The target was a MerR family transcriptional regulator from Bacillota.

Target sequence: MFLFDYHGSSDKGAVEMNRKEVQAWFPLRDEELQSFEQAGLYDHPKAENGLMEYDDKDIKRLSLLVTLTQIGMNMEDIKTYIGYERCDIDQKSKKVLLLKKHRQALLEKLHDQQKCIDCLDMLLYDLQGCCCKR

Starting nanobody, numbered sequentially along the chain: QVQLQESGGGLVQAGGSLRLSCAGSGRYFRYFDVAWFRQAPGKEREFVSSIGGFGSSTVYRDSVKGRFTIARDNAANAVYLQMNSLKPEDTAVYYCAANFSWNGTEYWGQGTQVTVSS

Folding the sequences together gives this model.
């Protein structure tokens, strides 16, 4: 019975995702999705039964939002970046500046983690050093 | 669930052309990043080209730039690799892979043989 649908299906346009489907595919808690929706970060949000339905443009925007969150942007910086995306005037240089700010913050965290690894290595050396008893 | 079917491989003389197709199944295929890899006998599998979800960005291995073109047709639920100016070193089994960046879900096709004779 379903072979006809397999053979006869036509691509009519965007596939919509509901909230549960988005949570199954994206590493987001419900609170994070809700905060993006409440911050108005989607251009033309549509609701069904009180919950947002995500079309292709919404999923593309959500993919960007997840990326910005993962690099460490707080909600204020995310709103700023999305504002640059929406502006009719090209804001490329401002987007680059904001991304470089967060790139530098990530490099600082990387250096801090290396220092922690160095401390751990010194502890391991002290415990594993065969010459300490000599 | 995504299933991938490659097609369009075959035997062609050097300088010839082939078009590989990767037919995806499943409701969300258009959101997946899709890439072509190839593996020649006795060699490691290597990246050839990729196209992002929604067809936004394309990447090419340096050795195929200008000769190969990747394109996406979301209406057909398919990704194509147009291979022009084929060389004997392009001979390999070509694999289609689909990856959803955010959860690491990955699917592979079975591969299609491309053979370029001198």
């Amino acid at each position: 019975m379903f072979l006809f649908d397999y053979h006869g299906s036509s691509d009519k346009g965007a596939v919509e995702m509901n909230r549960k489907e988005v949570q199954a595919w994206f590493p987001l808690r419900d609170e994070e999705l809700q905060s993006f929706e409440q911050a108005g970060l989607y251009d033309h949000p549509k609701a069904e039964n009180g919950l947002m339905e995500y079309d292709d443009k919404d999923i593309k925007r959500l993919s960007l939002l997840v990326t910005l969150t993962q690099i460490g942007m707080n909600m204020e910086d995310i709103k700023t970046y999305i504002g640059y995306e929406r502006c009719d005037i090209d804001q490329k240089s401002k987007k680059v500046l904001l991304l470089k700010k967060h790139r530098q913050a990530l490099l600082e965290k990387l250096h801090d983690q290396q220092k922690c690894i160095d401390c751990l290595d010194m502890l391991l050396y002290d415990l594993q050093g065969c010459c300490c008893k000599r | 669930q995504v299933q991938l079917q490659e097609s369009g491989g075959g035997l062609v003389q050097a300088g010839g052309s082939l078009r590989l197709s990767c037919a995806g199944s499943g409701r969300y295929f258009r959101y997946f990043d899709v890439a072509w890899f190839r593996q020649a006998p006795g060699k490691e599998r290597e990246f050839v080209s990729s196209i992002g979800g929604f067809g936004s960005s394309t990447v090419y291995r340096d050795s195929v730039k200008g000769r190969f073109t990747i394109a996406r047709d979301n209406a057909a639920n398919a990704v194509y690799l147009q291979m022009n100016s084929l060389k004997p070193e392009d001979t390999a089994v070509y694999y289609c892979a689909a990856n959803f960046s955010w959860n690491g879900t990955e699917y592979w096709g079975q591969g299609t043989q491309v053979t370029v004779s001198s």

All structures and binding outcomes here came from computation, and none was measured.

N103S, in the nanobody's CDR3, was predicted to impair binding. N103 had only grazed target A24 and W25, yet with serine the complex could not be modelled reliably. Such light contact did not explain the loss. The starting design remained the reference, the best design so far.

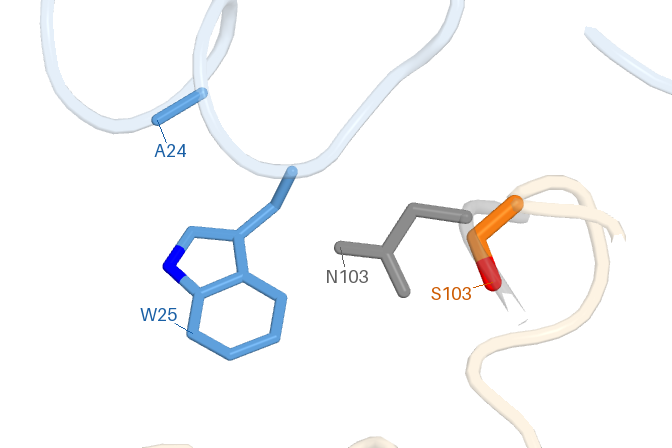
N103S beside target A24 and W25, with the old side chain gray, the new one orange and target residues blue. Throughout, dashed lines are the polar contacts of just the one model drawn; some don't hold up in repeat predictions, and the text doesn't count them.

Y28F, in CDR1, improved predicted binding. The tyrosine had packed against target V15, M17 and W25 and hydrogen-bonded to E21. Phenylalanine gave up that bond and the V15 contact, resting against M17, E21 and W25 in a shifted pose. Binder R30 gained a salt bridge to target E16, while binder W102 lost its hydrogen bond to target S63. The hydroxyl appeared dispensable on this largely nonpolar patch, and F28 entered the reference.

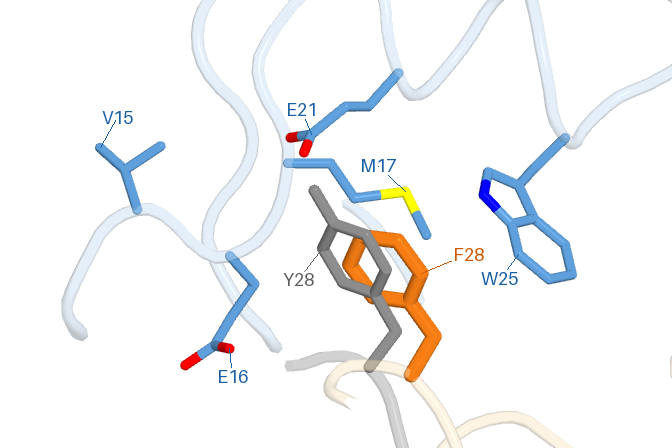
Y28F with target V15, E16, M17, E21 and W25.

The CDR3 mutation W102F was predicted to improve binding and was carried forward. Phenylalanine kept the tryptophan's contacts with target loop residues F26 and P27 and helix residues S63 and V66, and binder F54 now reached S63 too. The smaller ring may have let the nanobody settle more closely.

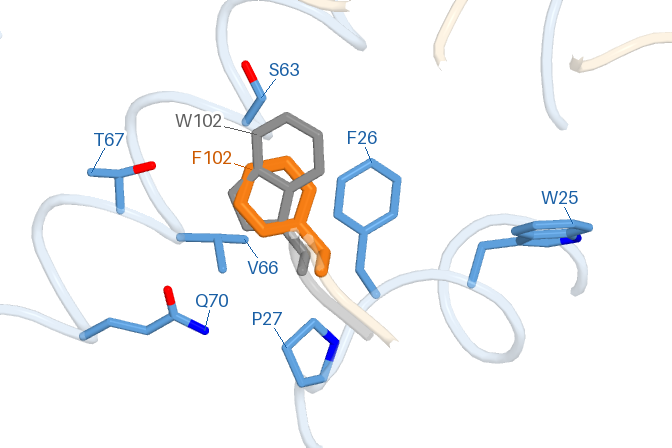
W102F with target W25, F26, P27, S63, V66, T67 and Q70.

F28L left predicted binding about the same. Leucine held on to target M17 and W25 but not E21, and binder T105 picked up a contact with W25. An aliphatic side chain seemed to serve here as well as a ring. The reference kept F28.

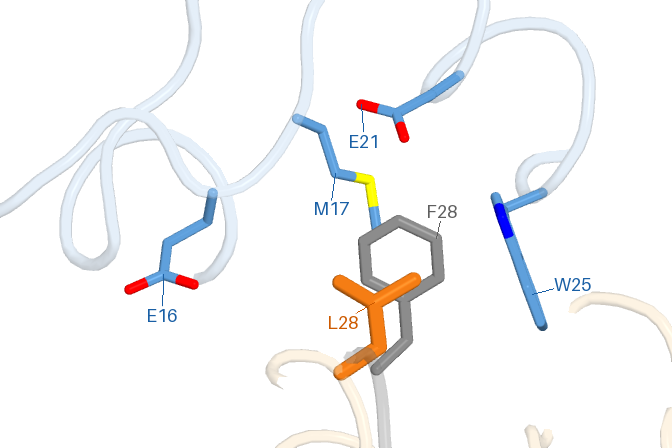
F28L with target E16, M17, E21 and W25.

With F32L, in CDR1, binding was predicted to be greatly impaired. F32 had packed against target W25, and the leucine variant had no dependable placement on the target. This suggested that position 32 needed the ring's size or flat face, either to meet the tryptophan or to support its own loop.

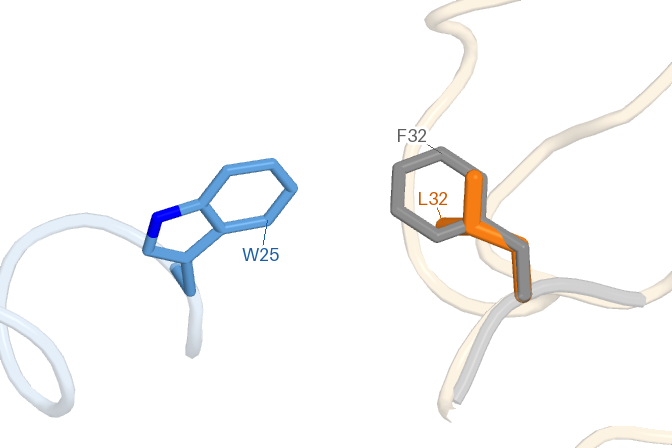
F32L near target W25, with the variant laid onto the earlier design's pose.

Combining F28A, Y31F, F32I and F54M severely impaired predicted binding, and no credible complex emerged. In the reference, F28 and F32 both met target W25, Y31 touched target E16 and I59 and hydrogen-bonded to D56, and F54, in CDR2, lay against target F26, I59, K60 and S63. Three rings and a hydroxyl disappeared at once, so no single mutation could be blamed.

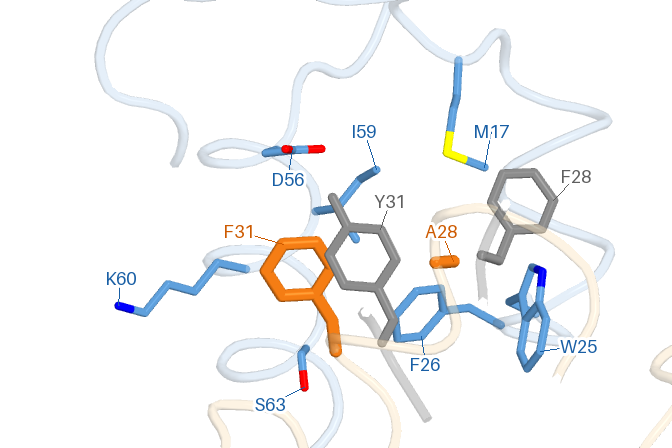
Y31F and F28A with target M17, W25, F26, D56, I59, K60 and S63.

A variant carrying Y31P, F32Y, F54W and F102L was predicted to impair binding heavily, and its position on the target was unresolved. Proline removed the group that bonded to target D56 and could have distorted CDR1. Positions 32 and 54 grew bulkier, while 102 lost the ring that faced target F26, P27, S63 and V66. Any of these might have contributed.

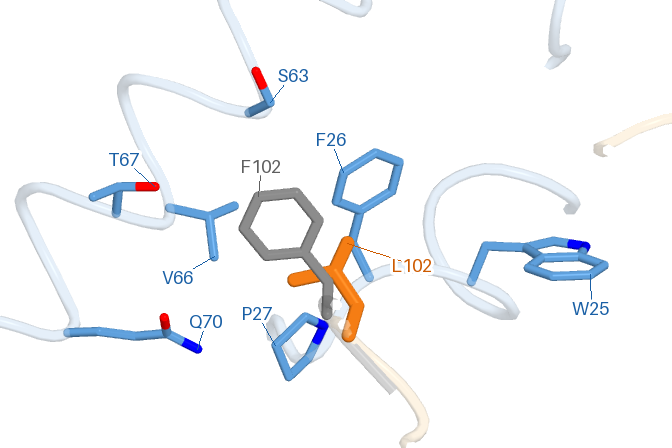
F102L with target W25, F26, P27, S63, V66, T67 and Q70, the variant laid onto the earlier design's pose.

For N103T, the prediction was a large impairment of binding. By now the reference's N103 hydrogen-bonded to the backbone of target W25, whereas threonine yielded no trustworthy model. Like serine, it may have been too short to put a polar group where the asparagine amide sat.

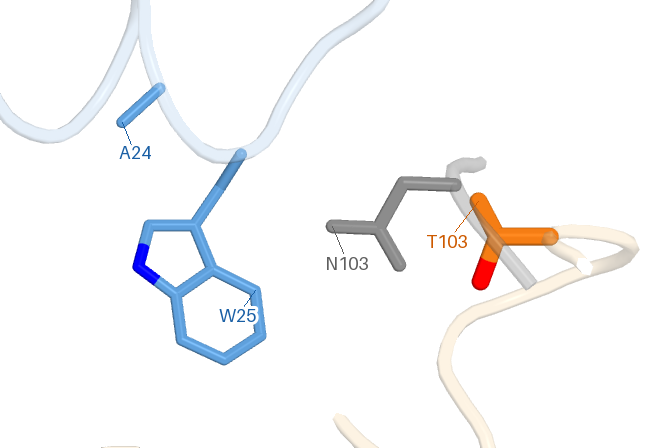
N103T near target A24 and W25, with the variant laid onto the earlier design's pose.

Together, F28I, F54Y, F100W and F102L were predicted to impair binding sharply. All four phenylalanines had packed on the target, including CDR3's F100 against W25 and F26, and the variant could not be placed with confidence. Crowding at 54 or 100, branching at 28 and the missing ring at 102 were all plausible causes, but none was isolated.

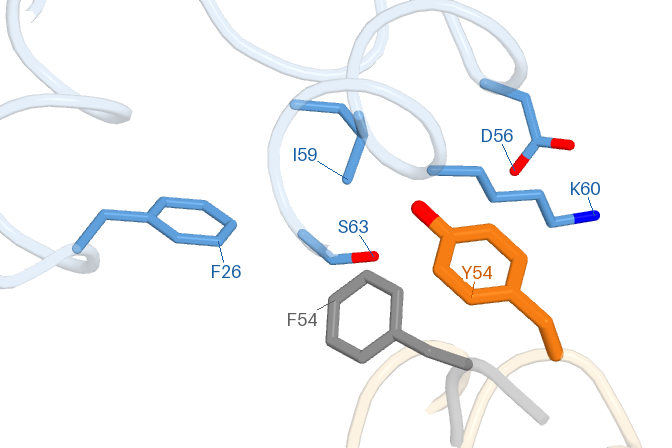
F54Y with target F26, D56, I59, K60 and S63, the variant laid onto the earlier design's pose.

N103L badly impaired predicted binding, again without a reliable complex. Leucine is close to asparagine in size, but its side chain could not replace the hydrogen bond to the target's W25 backbone. Alongside serine and threonine, this suggested that both the amide's reach and its polarity mattered.

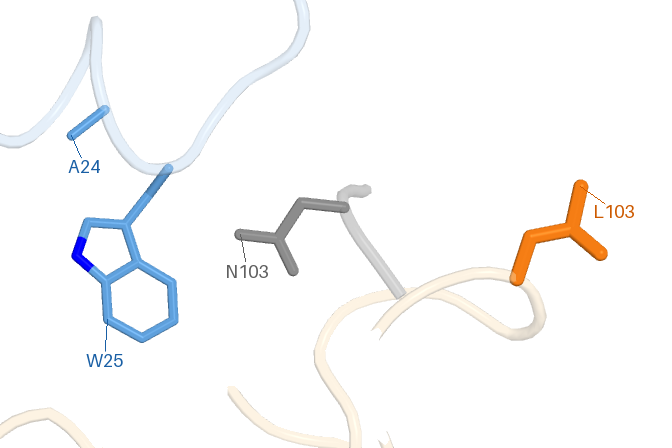
N103L near target A24 and W25, with the variant laid onto the earlier design's pose.

The combination of Y31G, F32L, F100Y and N103G was predicted to impair binding greatly and produced no convincing arrangement. The glycines removed side chains that had bonded to target D56 and the W25 backbone, and F32L had already been damaging alone. Little could therefore be learned about tyrosine at 100, beside target W25 and F26.

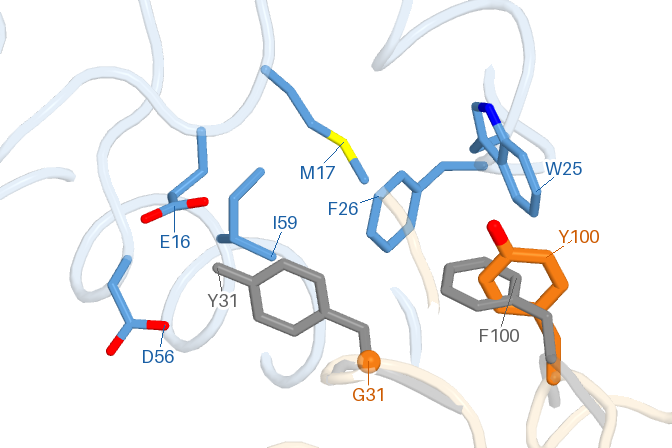
Y31G and F100Y with target E16, M17, W25, F26, D56 and I59, the variant laid onto the earlier design's pose.

Binder mutations F28L, S56D, F100K and S101R together were predicted to improve binding, and all four passed into the reference. L28 again touched target M17 and W25 without E21. K100 kept the W25 contact, perhaps through its hydrocarbon stem, but lost F26. Binder positions 56 and 101 made no consistent target contact before or after. Elsewhere, binder R30 and Y31 both gained contact with target V15, and Y31 also met W25. R30 lost its salt bridges to target E16 and D56, and binder F54 left target K60. Since F28L alone had been neutral, the gain probably involved the other mutations, though it could not be assigned to any one.

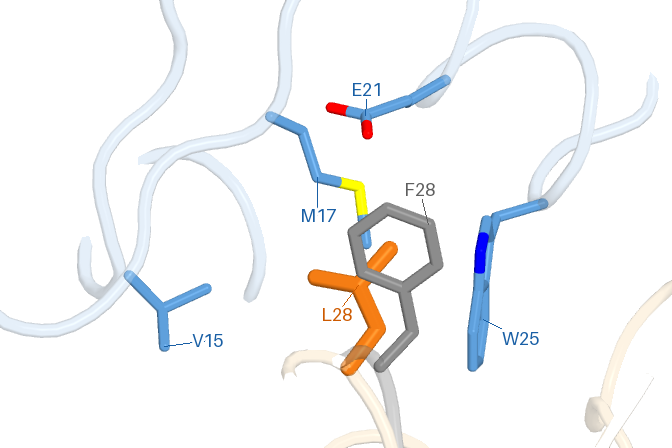
F28L with target V15, M17, E21 and W25, the old binder laid onto the new pose.

F102V caused a large impairment in predicted binding. F102 had spanned target F26, P27, S63, V66 and Q70, while valine reached only F26. The pose shifted: binder R30 and Y31 left target V15, and binder N103 lost its hydrogen bond, by then made to the target's A24 backbone. R30 regained its salt bridge to target D56 and Y31 touched E16, without making up the loss. Valine was probably too small to bridge the target's loop and helix.

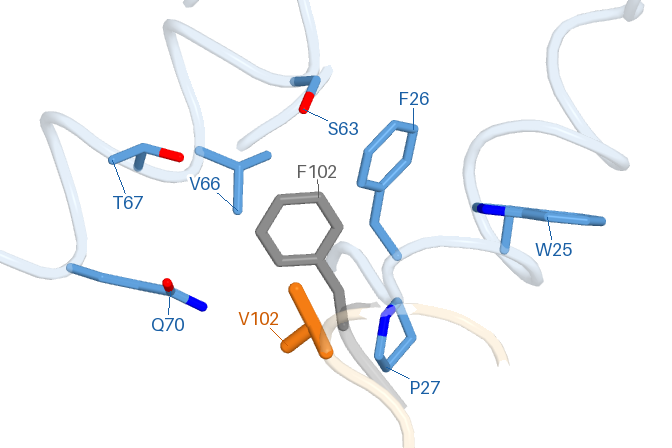
F102V with target W25, F26, P27, S63, V66, T67 and Q70.

Introducing Y31F, G52D, G55D and F102Y was predicted to impair binding. F31 kept the tyrosine's packing on target V15, M17, W25 and I59, but could only touch D56 rather than hydrogen-bond to it. Y102 retained target F26, P27 and V66 and lost S63 and Q70. In CDR2, position 52 still had no stable target contact, while D55 packed against target K60, which glycine had only brushed. Binder L28 exchanged target M17 for E21, and binder R30 paired with target D56. The missing hydrogen bond and reduced coverage at 102 were possible causes, but could not be separated from the glycine replacements.

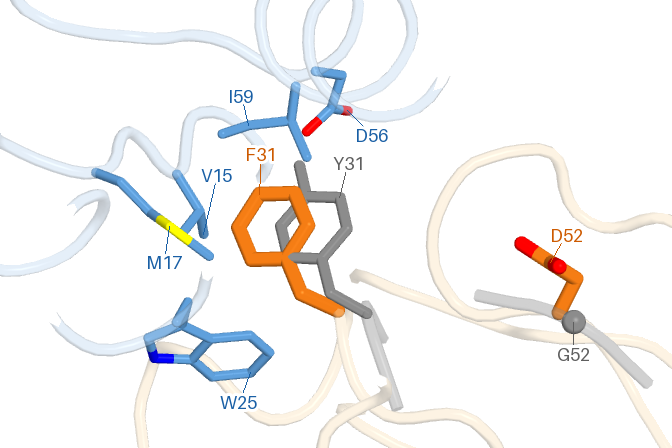
Y31F and G52D with target V15, M17, W25, D56 and I59.

Predicted binding was strongly impaired by F54N. The ring had covered target F26, I59 and S63, whereas asparagine merely skimmed K60. Binder N103 also lost its bond to the A24 backbone, although R30 gained the salt bridge to target D56. A small polar side chain apparently could not cover this mostly hydrophobic surface.

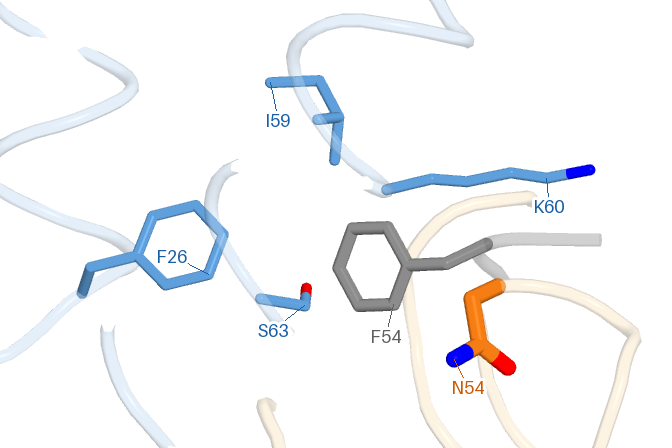
F54N with target F26, I59, K60 and S63.

R27M, in CDR1, was predicted to impair binding severely. Arginine had formed a salt bridge with target E21 and a hydrogen bond to the E16 backbone, and with methionine no binding mode could be established. Methionine is long but lacks arginine's charge and donor groups, which suggested that these polar links anchored the loop.

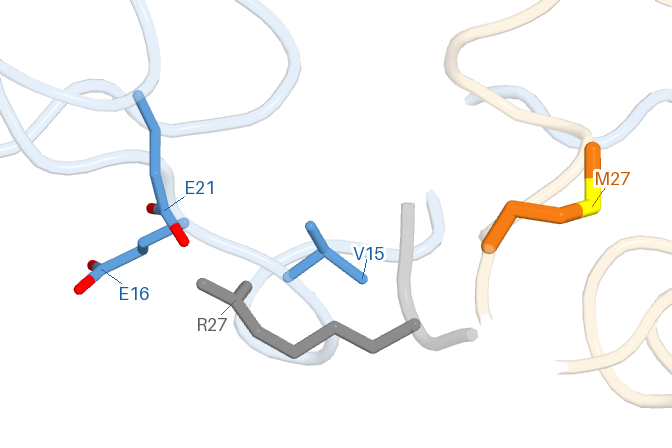
R27M near target V15, E16 and E21, with the variant laid onto the earlier design's pose.

The best design overall differed from the start by Y28L, S56D, F100K, S101R and W102F. Its predicted binding was much improved, although its modelled interface was only moderately certain.

Final nanobody: QVQLQESGGGLVQAGGSLRLSCAGSGRLFRYFDVAWFRQAPGKEREFVSSIGGFGDSTVYRDSVKGRFTIARDNAANAVYLQMNSLKPEDTAVYYCAANKRFNGTEYWGQGTQVTVSS

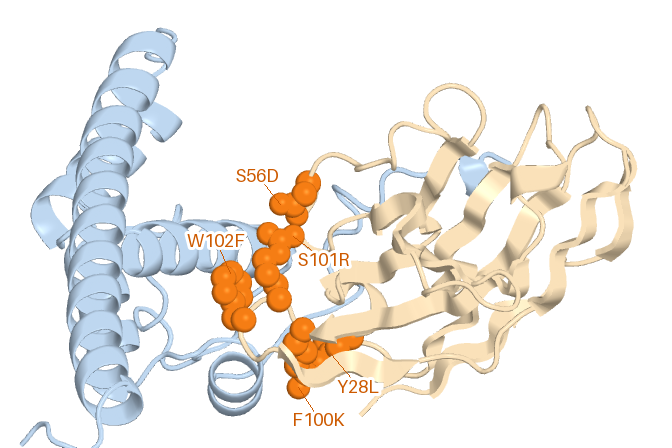
The whole final complex, with the target pale blue, the binder pale orange and side chains that differ from the start as orange spheres.

The predictions favored hydrophobic coverage of target W25, F26 and their neighbors, held in place by a few polar links. Binder F32 against W25, F54 against F26, I59 and S63, and F102 against F26, P27, S63, V66 and Q70 carried the packing. Each did best as phenylalanine among the residues tried. Position 28 accepted phenylalanine or leucine beside target M17 and W25, and position 100 accepted lysine, at least in combination.

The favored polar residues were binder R27, for target E21 and the E16 backbone, and binder N103, for the A24 or W25 backbone. Y31 combined packing with a hydrogen bond to target D56 and appeared worth keeping, though it was never mutated alone. R30 changed partners, ending on target D11, and its salt bridge to D56 did not mark the better variants. The predictions argued against removing the rings at 32, 54 or 102, neutralizing position 27, or replacing the amide at 103.